# An antibody Fv against ribosomal protein uL23

Target, large ribosomal subunit protein uL23 from Endomicrobium trichonymphae: MDIRNIIKRPIVTEKAVLMKEKSNKYTFVVDKSANKFQIKYAVETLFNVKVKSVHTSNCVGKSLKVGRYAAGYRSDWKKAIVKLGKGQEIQLADKV

Starting Fv: VH: QVQLQESGPGLVKPSETLSLTCAVSGHTDYSGALWGWIRQPPGRGLEWIGSIVYLGIIATNPSLKSRATISVDTSKNQFSLKLNSVTAADTAVYYCARGDADNLLFDYWGQGTLVTVSS VL: DIQLTQSPSFLSASVGDRVTIICRASQGIEDYLAWYQQKPGKAPKLLIYAASKLQSGVPSRFSGSGSGTEFTLTISSLQPEDFATYYCQQGLSYQLTFGQGTKVEIK

Predicted starting complex, target first:
């Protein structure tokens, strides 16, 4: 799997920002088929950092409804919480 | 086609902040895009300053990390660089550029703008 | 940091010559290498991506090869418009780096 396709985007919710500030943990949307070792390799290679741990969660896609009828579904997705080694950081953009 | 144009003061005094804006026009897809600043001192090679990836991740040349700030304003189709505490060594042609995050390369470049740091 | 070293730094050649430029990386970068051409007073222009893939609109006399740590840009028959400076650039890491450049001049 191409490492460019493993890390999809950062998650920058208030909770994710707190984990970054308190615990040096970064949250990403990742490819559903990626395992922890592939995610570790991708983050270390792309950002030139050392990764201490990776935790993944499979997140259920939400259904969309129009009245009583389901109009469609958003696909399931996977997130990863990546803890960086001491003195390591990834720079995230502010919301615009 | 994507078109890029740098703008900002051509002369900056030492110790002050160099501030540049890149205006983006044409077919713009900010998702999956790479937006970068590259500079070239007169008669010298290209130096990557920093990039924004996926409108959320910033990477910056370690030698400039303490001084350089890169940002994007999608409502104005603008992408910016601020470089603090400049010296004569920061005199260069500054390019903004666009590419894709899959290859981490730049296929669209602005024309470049010369910034001179001088008293 | 991933450092790129180009050789030669300077090359003198005649129209019609085969020109070869080498880019060496300080660590393996797979095929994440691009080549750019820059003429005086102009922005760089992308020639080759993914080590060997020709960018749209680039003449077929340009070719790229290599993987890992050693890469080659070849111009099979040099034309007058090919006298320029050539740069390699790695894209394995978001921390991008350029080679120092190879200037190709008329002999």
């Amino acid at each position: 799997m191409d490492i460019r396709n493993i890390i999809k985007r950062p998650i920058v919710t208030e909770k994710a920002v707190l984990m970054k500030e308190k615990s040096n943990k970064y949250t990403f949307v990742v490819d559903k088929s990626a395992n922890k070792f592939q995610i570790k390799y991708a983050v270390e290679t792309l950002f030139n950092v050392k990764v201490k741990s990776v935790h993944t969660s499979n997140c259920v896609g939400k259904s969309l409804k129009v009245g009583r009828y389901a109009a469609g579904y958003r696909s399931d997705w996977k997130k990863a919480i990546v803890k960086l080694g001491k003195g390591q950081e990834i720079q995230l953009a502010d919301k615009v | 086609q994507v078109q890029l144009q740098e703008s900002g003061p051509g002369l900056v005094k030492p110790s002050e902040t160099l501030s540049l804006t890149c205006a983006v026009s044409g077919h713009t897809d900010y998702s999956g895009a790479l937006w970068g600043w590259i500079r070239q001192p007169p008669g010298r090679g290209l130096e990557w300053i920093g990039s924004i990836v996926y409108l959320g991740i910033i990477a910056t040349n370690p030698s400039l990390k303490s001084r350089a700030t890169i940002s994007v304003d999608t409502s104005k189709n603008q992408f910016s660089l601020k470089l603090n505490s400049v010296t004569a060594a920061d005199t260069a042609v500054y390019y903004c550029a666009r590419g894709d995050a899959d290859n981490l390369l730049f296929d669209y470049w602005g024309q470049g703008t010369l910034v001179t740091v001088s008293s | 940091d991933i450092q790129l070293t180009q050789s030669p730094s300077f090359l003198s050649a005649s129209v019609g010559d085969r020109v070869t430029i080498i880019c060496r990386a300080s660590q393996g970068i797979e095929d994440y290498l691009a080549w750019y051409q820059q003429k005086p007073g102009k922005a760089p222009k992308l020639l080759i991506y993914a080590a060997s893939k020709l960018q749209s609109g680039v003449p077929s006399r340009f070719s790229g090869s290599g993987s890992g740590t050693e890469f080659t840009l070849t111009i099979s028959s040099l034309q007058p418009e090919d006298f320029a400076t050539y740069y390699c650039q790695q894209g394995l890491s978001y921390q991008l780096t350029f080679g120092q450049g190879t200037k190709v001049e008329i002999k």

The site spans the target's N-terminal residues, a helical patch around Thr45 and Phe47, and the C-terminal tail. Binder residues are labelled heavy or light and numbered sequentially along each chain. All complexes are modelled, and the binding outcomes drawn from them are predictions, not measurements.

## Heavy tryptophan 35 to phenylalanine

Heavy Trp35 has no steady target contact. With phenylalanine, predicted affinity is essentially unchanged. The smaller ring finds no partner either, and tryptophan stays.

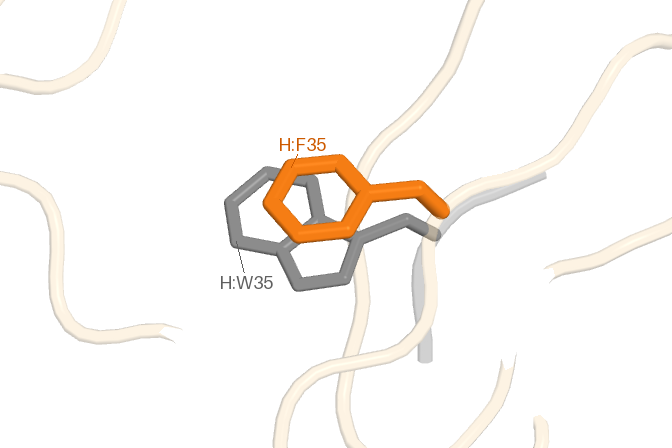
Heavy tryptophan 35 (gray) to phenylalanine (orange), with no target residues, blue in close-ups, near enough to draw. Here and below, any dashes link polar atoms that lie close in one sampled model; a bond that most other predictions lack is treated as absent in the text.

## Heavy isoleucine 57 to valine and threonine 60 to aspartate

Heavy Ile57 rests against target Pro10 and Phe47, while heavy Thr60 hydrogen-bonds to target Gln91. The pair is predicted to diminish binding sharply and is dropped. No reliable complex emerges. Reduced hydrophobic packing or the added charge could be responsible, but their effects cannot be separated.

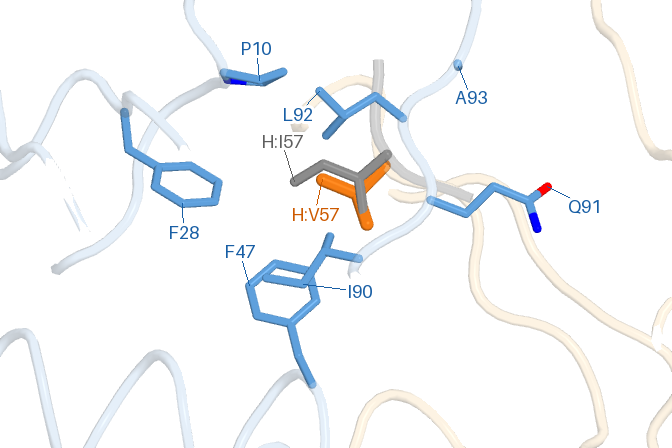
Heavy isoleucine 57 to valine, near target Pro10, Phe47 and Gln91.

## Light serine 93 to tyrosine

Light Ser93 hydrogen-bonds to the backbone of target Leu46. Tyrosine is far inferior by the score and is discarded. Its placement is uncertain, though the long ring may fit poorly against the helix.

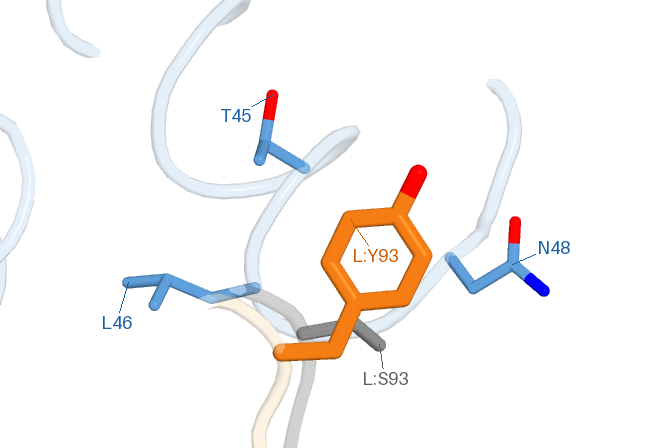
Light serine 93 to tyrosine, beside target Thr45, Leu46 and Asn48.

## Light serine 93 to histidine

Histidine replaces the same backbone-bonding serine. Predicted affinity holds level, so serine remains. Histidine lies against target Thr45 and Asn48, and new packing elsewhere may offset lost hydrogen bonds to target Arg4 and Asn48.

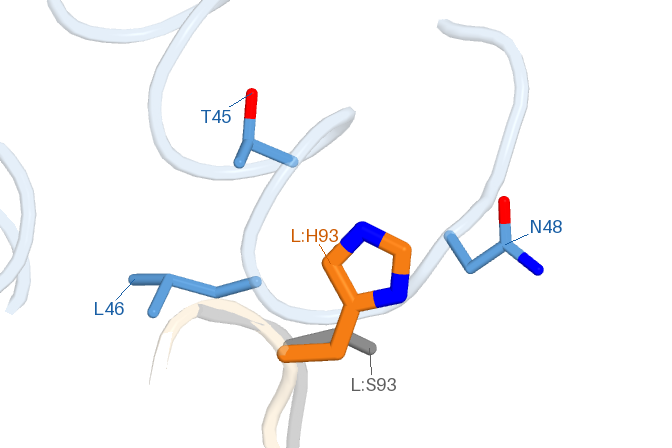
Light serine 93 to histidine, beside target Thr45, Leu46 and Asn48.

## Heavy tyrosine 54 to histidine

Heavy Tyr54 lacks a consistent partner on the target. Histidine is predicted to boost binding, making this the best design so far. It only grazes target Lys8, too little to explain the gain.

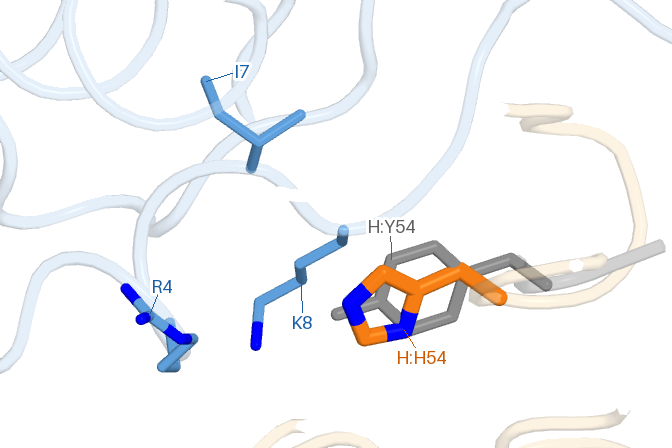
Heavy tyrosine 54 to histidine, near target Arg4, Ile7 and Lys8.

## Light tyrosine 32 to glutamate

Light Tyr32 hydrogen-bonds to target Asp2 and leans on Arg4. The modelled interface deteriorates severely, and tyrosine is kept. No dependable pose results, but repulsion between glutamate and Asp2 is a plausible cause.

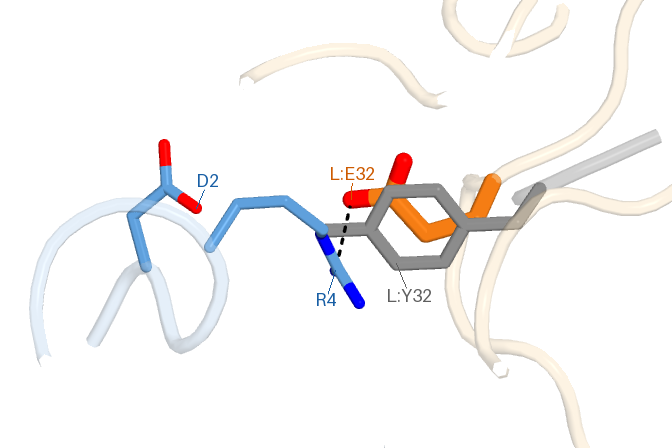
Light tyrosine 32 to glutamate, beside target Asp2 and Arg4.

## Heavy leucine 55 to isoleucine

Heavy Leu55 brushes target Val96. Its isomer scores about the same and is not adopted. Isoleucine sits more closely against Val96, apparently to little benefit.

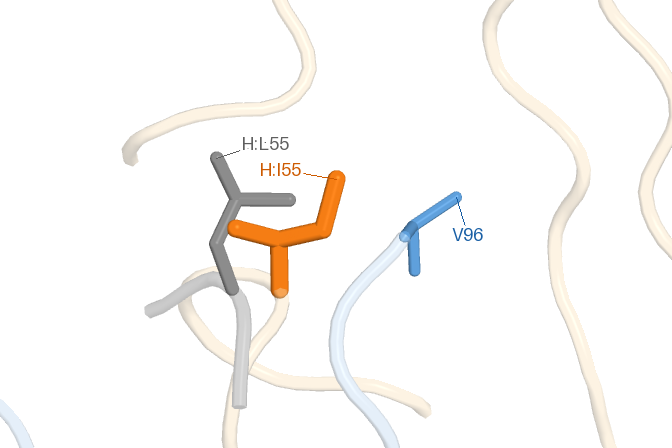
Heavy leucine 55 to isoleucine, beside target Val96.

## Heavy aspartate 102 to lysine

Heavy Asp102 makes glancing contact with target Arg4 and Asn5. Predicted affinity is higher with lysine, which is carried forward. Its contacts are just as faint, and light Ser93 trades its hydrogen bond for packing on target Leu46. Neither explains why a positive charge does better near an arginine.

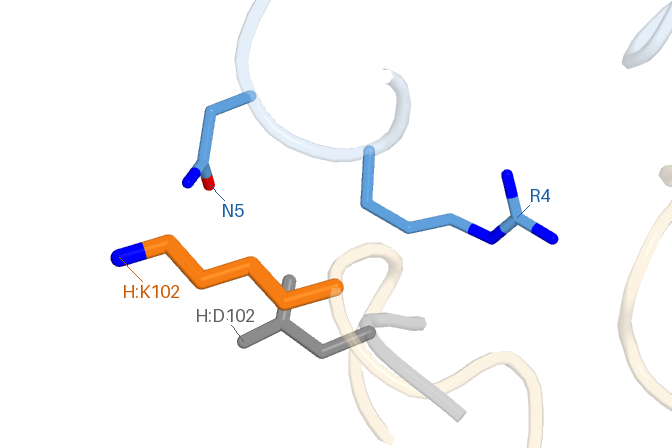
Heavy aspartate 102 to lysine, near target Arg4 and Asn5.

## Light glutamate 30 to tyrosine

Light Glu30 just reaches target Tyr41. The change leaves predicted binding about where it was and is set aside. The new tyrosine hydrogen-bonds to Tyr41, perhaps gaining little over bonding with water.

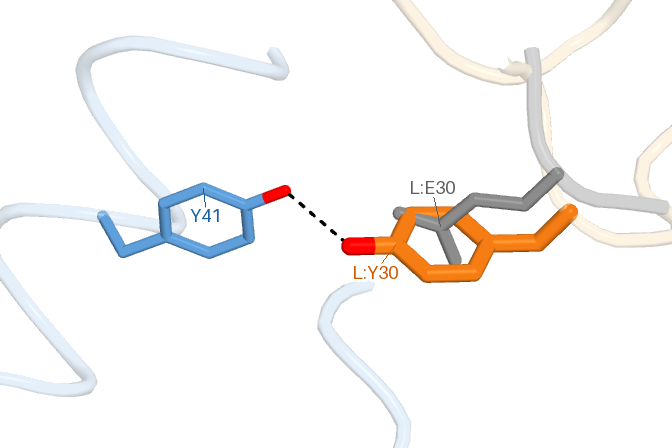
Light glutamate 30 to tyrosine, beside target Tyr41.

## Heavy leucine 55 to histidine

Heavy Leu55 now skims target Ala93 and Val96. Histidine is comparable by the score, so leucine stays. The ring settles against target Arg9, and hydrogen bonds form elsewhere to target Arg4 and Leu46. With three residues faring alike, this position seems permissive.

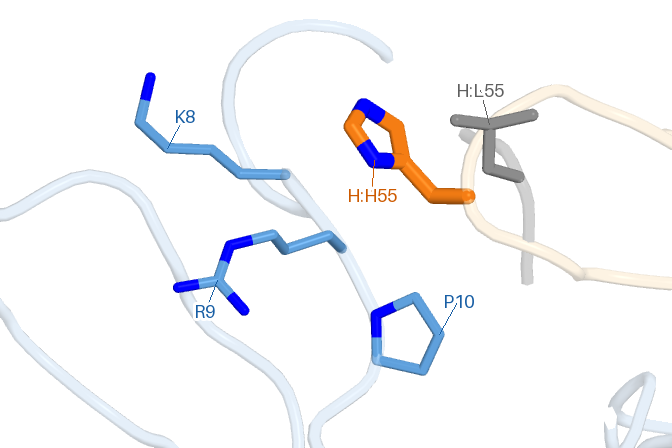
Heavy leucine 55 to histidine, near target Lys8, Arg9 and Pro10.

## Heavy valine 53 to threonine

Heavy Val53 has no lasting contact with the target. The modelled interface improves greatly, and this becomes the best design so far. Threonine makes no steady contact either, but heavy Leu55 now meets target Arg9 and heavy Lys102 gains a backbone hydrogen bond to target Arg4. Light Glu30 also ends up near the like-charged target Asp2. The effect is probably indirect, perhaps through the hydroxyl influencing loop shape.

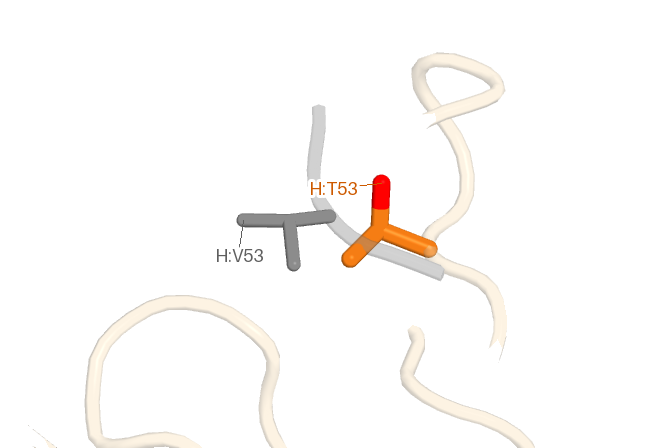
Heavy valine 53 to threonine, with no target residue close enough to draw.

## Light tyrosine 32 to glycine

Light Tyr32 covers target Asp2 and Arg4, hydrogen-bonding to the former. Removing its side chain hardly moves predicted affinity, and the change is not kept. Glycine scarcely reaches Arg4, and three other binder residues lose contacts there. The ring appears dispensable, which the contacts do not explain.

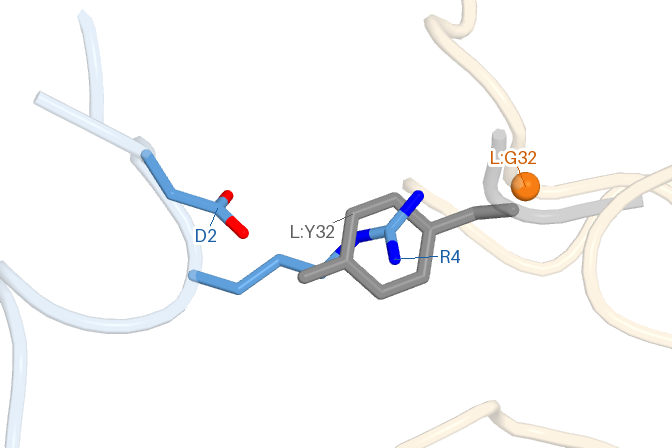
Light tyrosine 32 to glycine, beside target Asp2 and Arg4.

## Light tyrosine 32 to glutamate, with heavy Thr53 and Lys102

The same tyrosine, against target Asp2 and Arg4, is replaced in the updated background. Predicted affinity is much lower, and tyrosine remains. Glutamate forms a salt bridge with Arg4 but also lies close to Asp2. Since glycine is tolerated, the added charge is a likelier culprit than the missing ring.

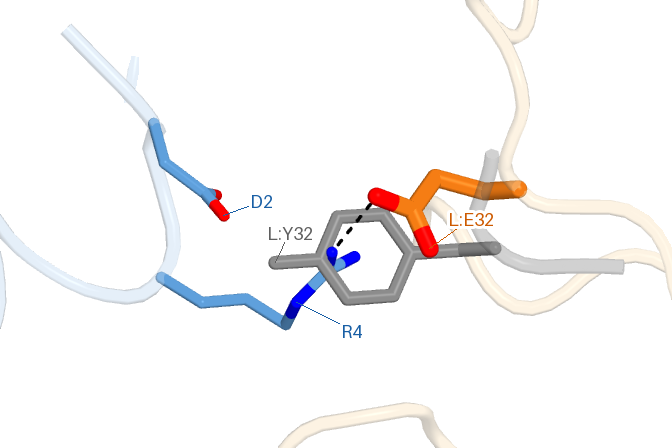
Light tyrosine 32 to glutamate, near target Asp2 and Arg4.

## Light serine 93 to threonine

Light Ser93 holds its hydrogen bond to the target Leu46 backbone. Threonine is inferior by the score and is dropped. It loses that bond, only brushing target Thr45 and Leu46, while light Leu92 loses its packing on target Ile3. Histidine copes without the bond by packing instead, so shape may matter more than size.

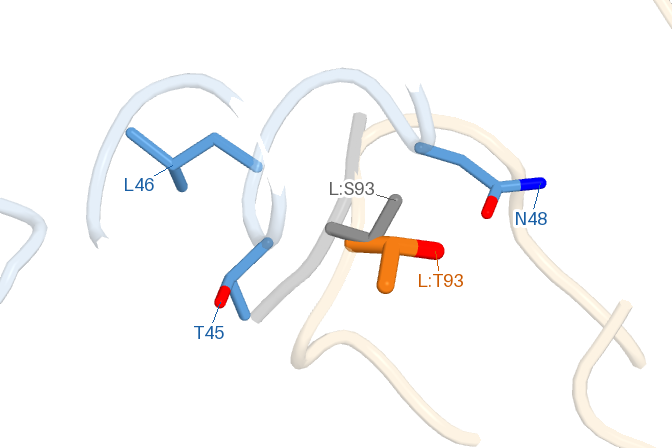
Light serine 93 to threonine, beside target Thr45, Leu46 and Asn48.

## Light glutamine 27 to phenylalanine and glutamate 30 to tyrosine

Light Gln27 grazes target Thr45, and light Glu30 sits near target Asp2. Together the changes are predicted to boost binding, and both are kept. Phenylalanine lies against target Tyr41 and Thr45, while tyrosine covers target Asp2 and Ile3 and hydrogen-bonds to the Met1 backbone. Extra packing and relief of repulsion may both help. Tyrosine alone was neutral in an earlier background, so neither change can take sole credit.

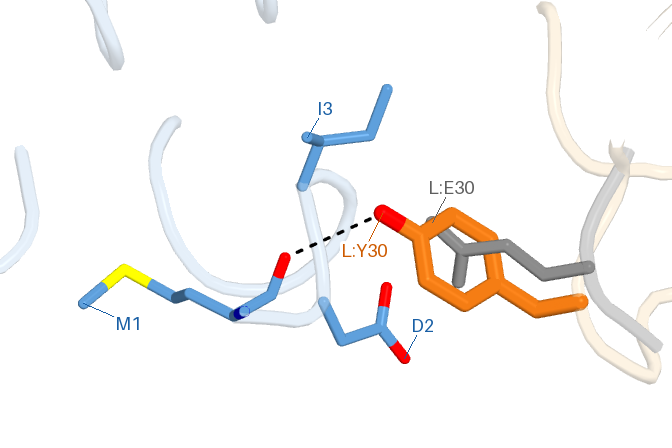
Light glutamate 30 to tyrosine, beside target Met1, Asp2 and Ile3.

## The resulting design

The best design overall: VH: QVQLQESGPGLVKPSETLSLTCAVSGHTDYSGALWGWIRQPPGRGLEWIGSITHLGIIATNPSLKSRATISVDTSKNQFSLKLNSVTAADTAVYYCARGDAKNLLFDYWGQGTLVTVSS VL: DIQLTQSPSFLSASVGDRVTIICRASFGIYDYLAWYQQKPGKAPKLLIYAASKLQSGVPSRFSGSGSGTEFTLTISSLQPEDFATYYCQQGLSYQLTFGQGTKVEIK

It carries heavy Thr53, His54 and Lys102 with light Phe27 and Tyr30. Its interface is confidently modelled, and its predicted affinity is far higher than at the start.

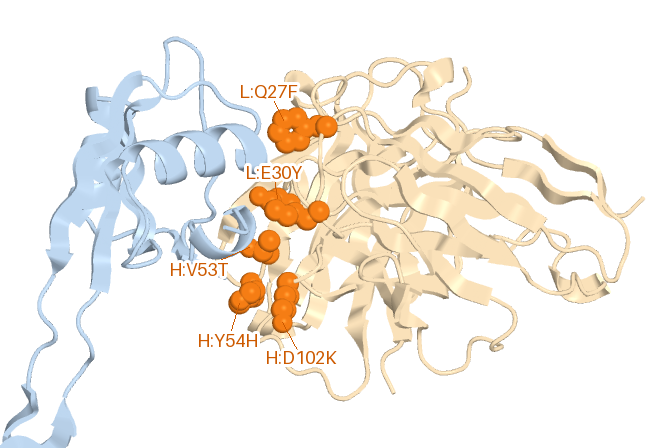
The whole complex, target pale blue and binder pale orange, with changed side chains as orange spheres.

## What the predictions favor

The predictions favor keeping the hydrophobic core: heavy Ile57 on target Pro10 and Phe47, light Leu92 on target Ile3 and Leu46, and light Tyr94 on target Leu46 and Phe47. Backbone hydrogen bonds join heavy Gly56 and Ile58 to target Ala93 and Gln91, while residues from both chains surround target Arg4.

They also favor aromatics together at light 27 and 30, serine or histidine at light 93, and an uncharged residue at light 32. Threonine at heavy 53, histidine at heavy 54 and lysine at heavy 102 help with little direct contact. They disfavor glutamate at light 32 beside target Asp2, tyrosine or threonine at light 93, and heavy Val57 paired with Asp60.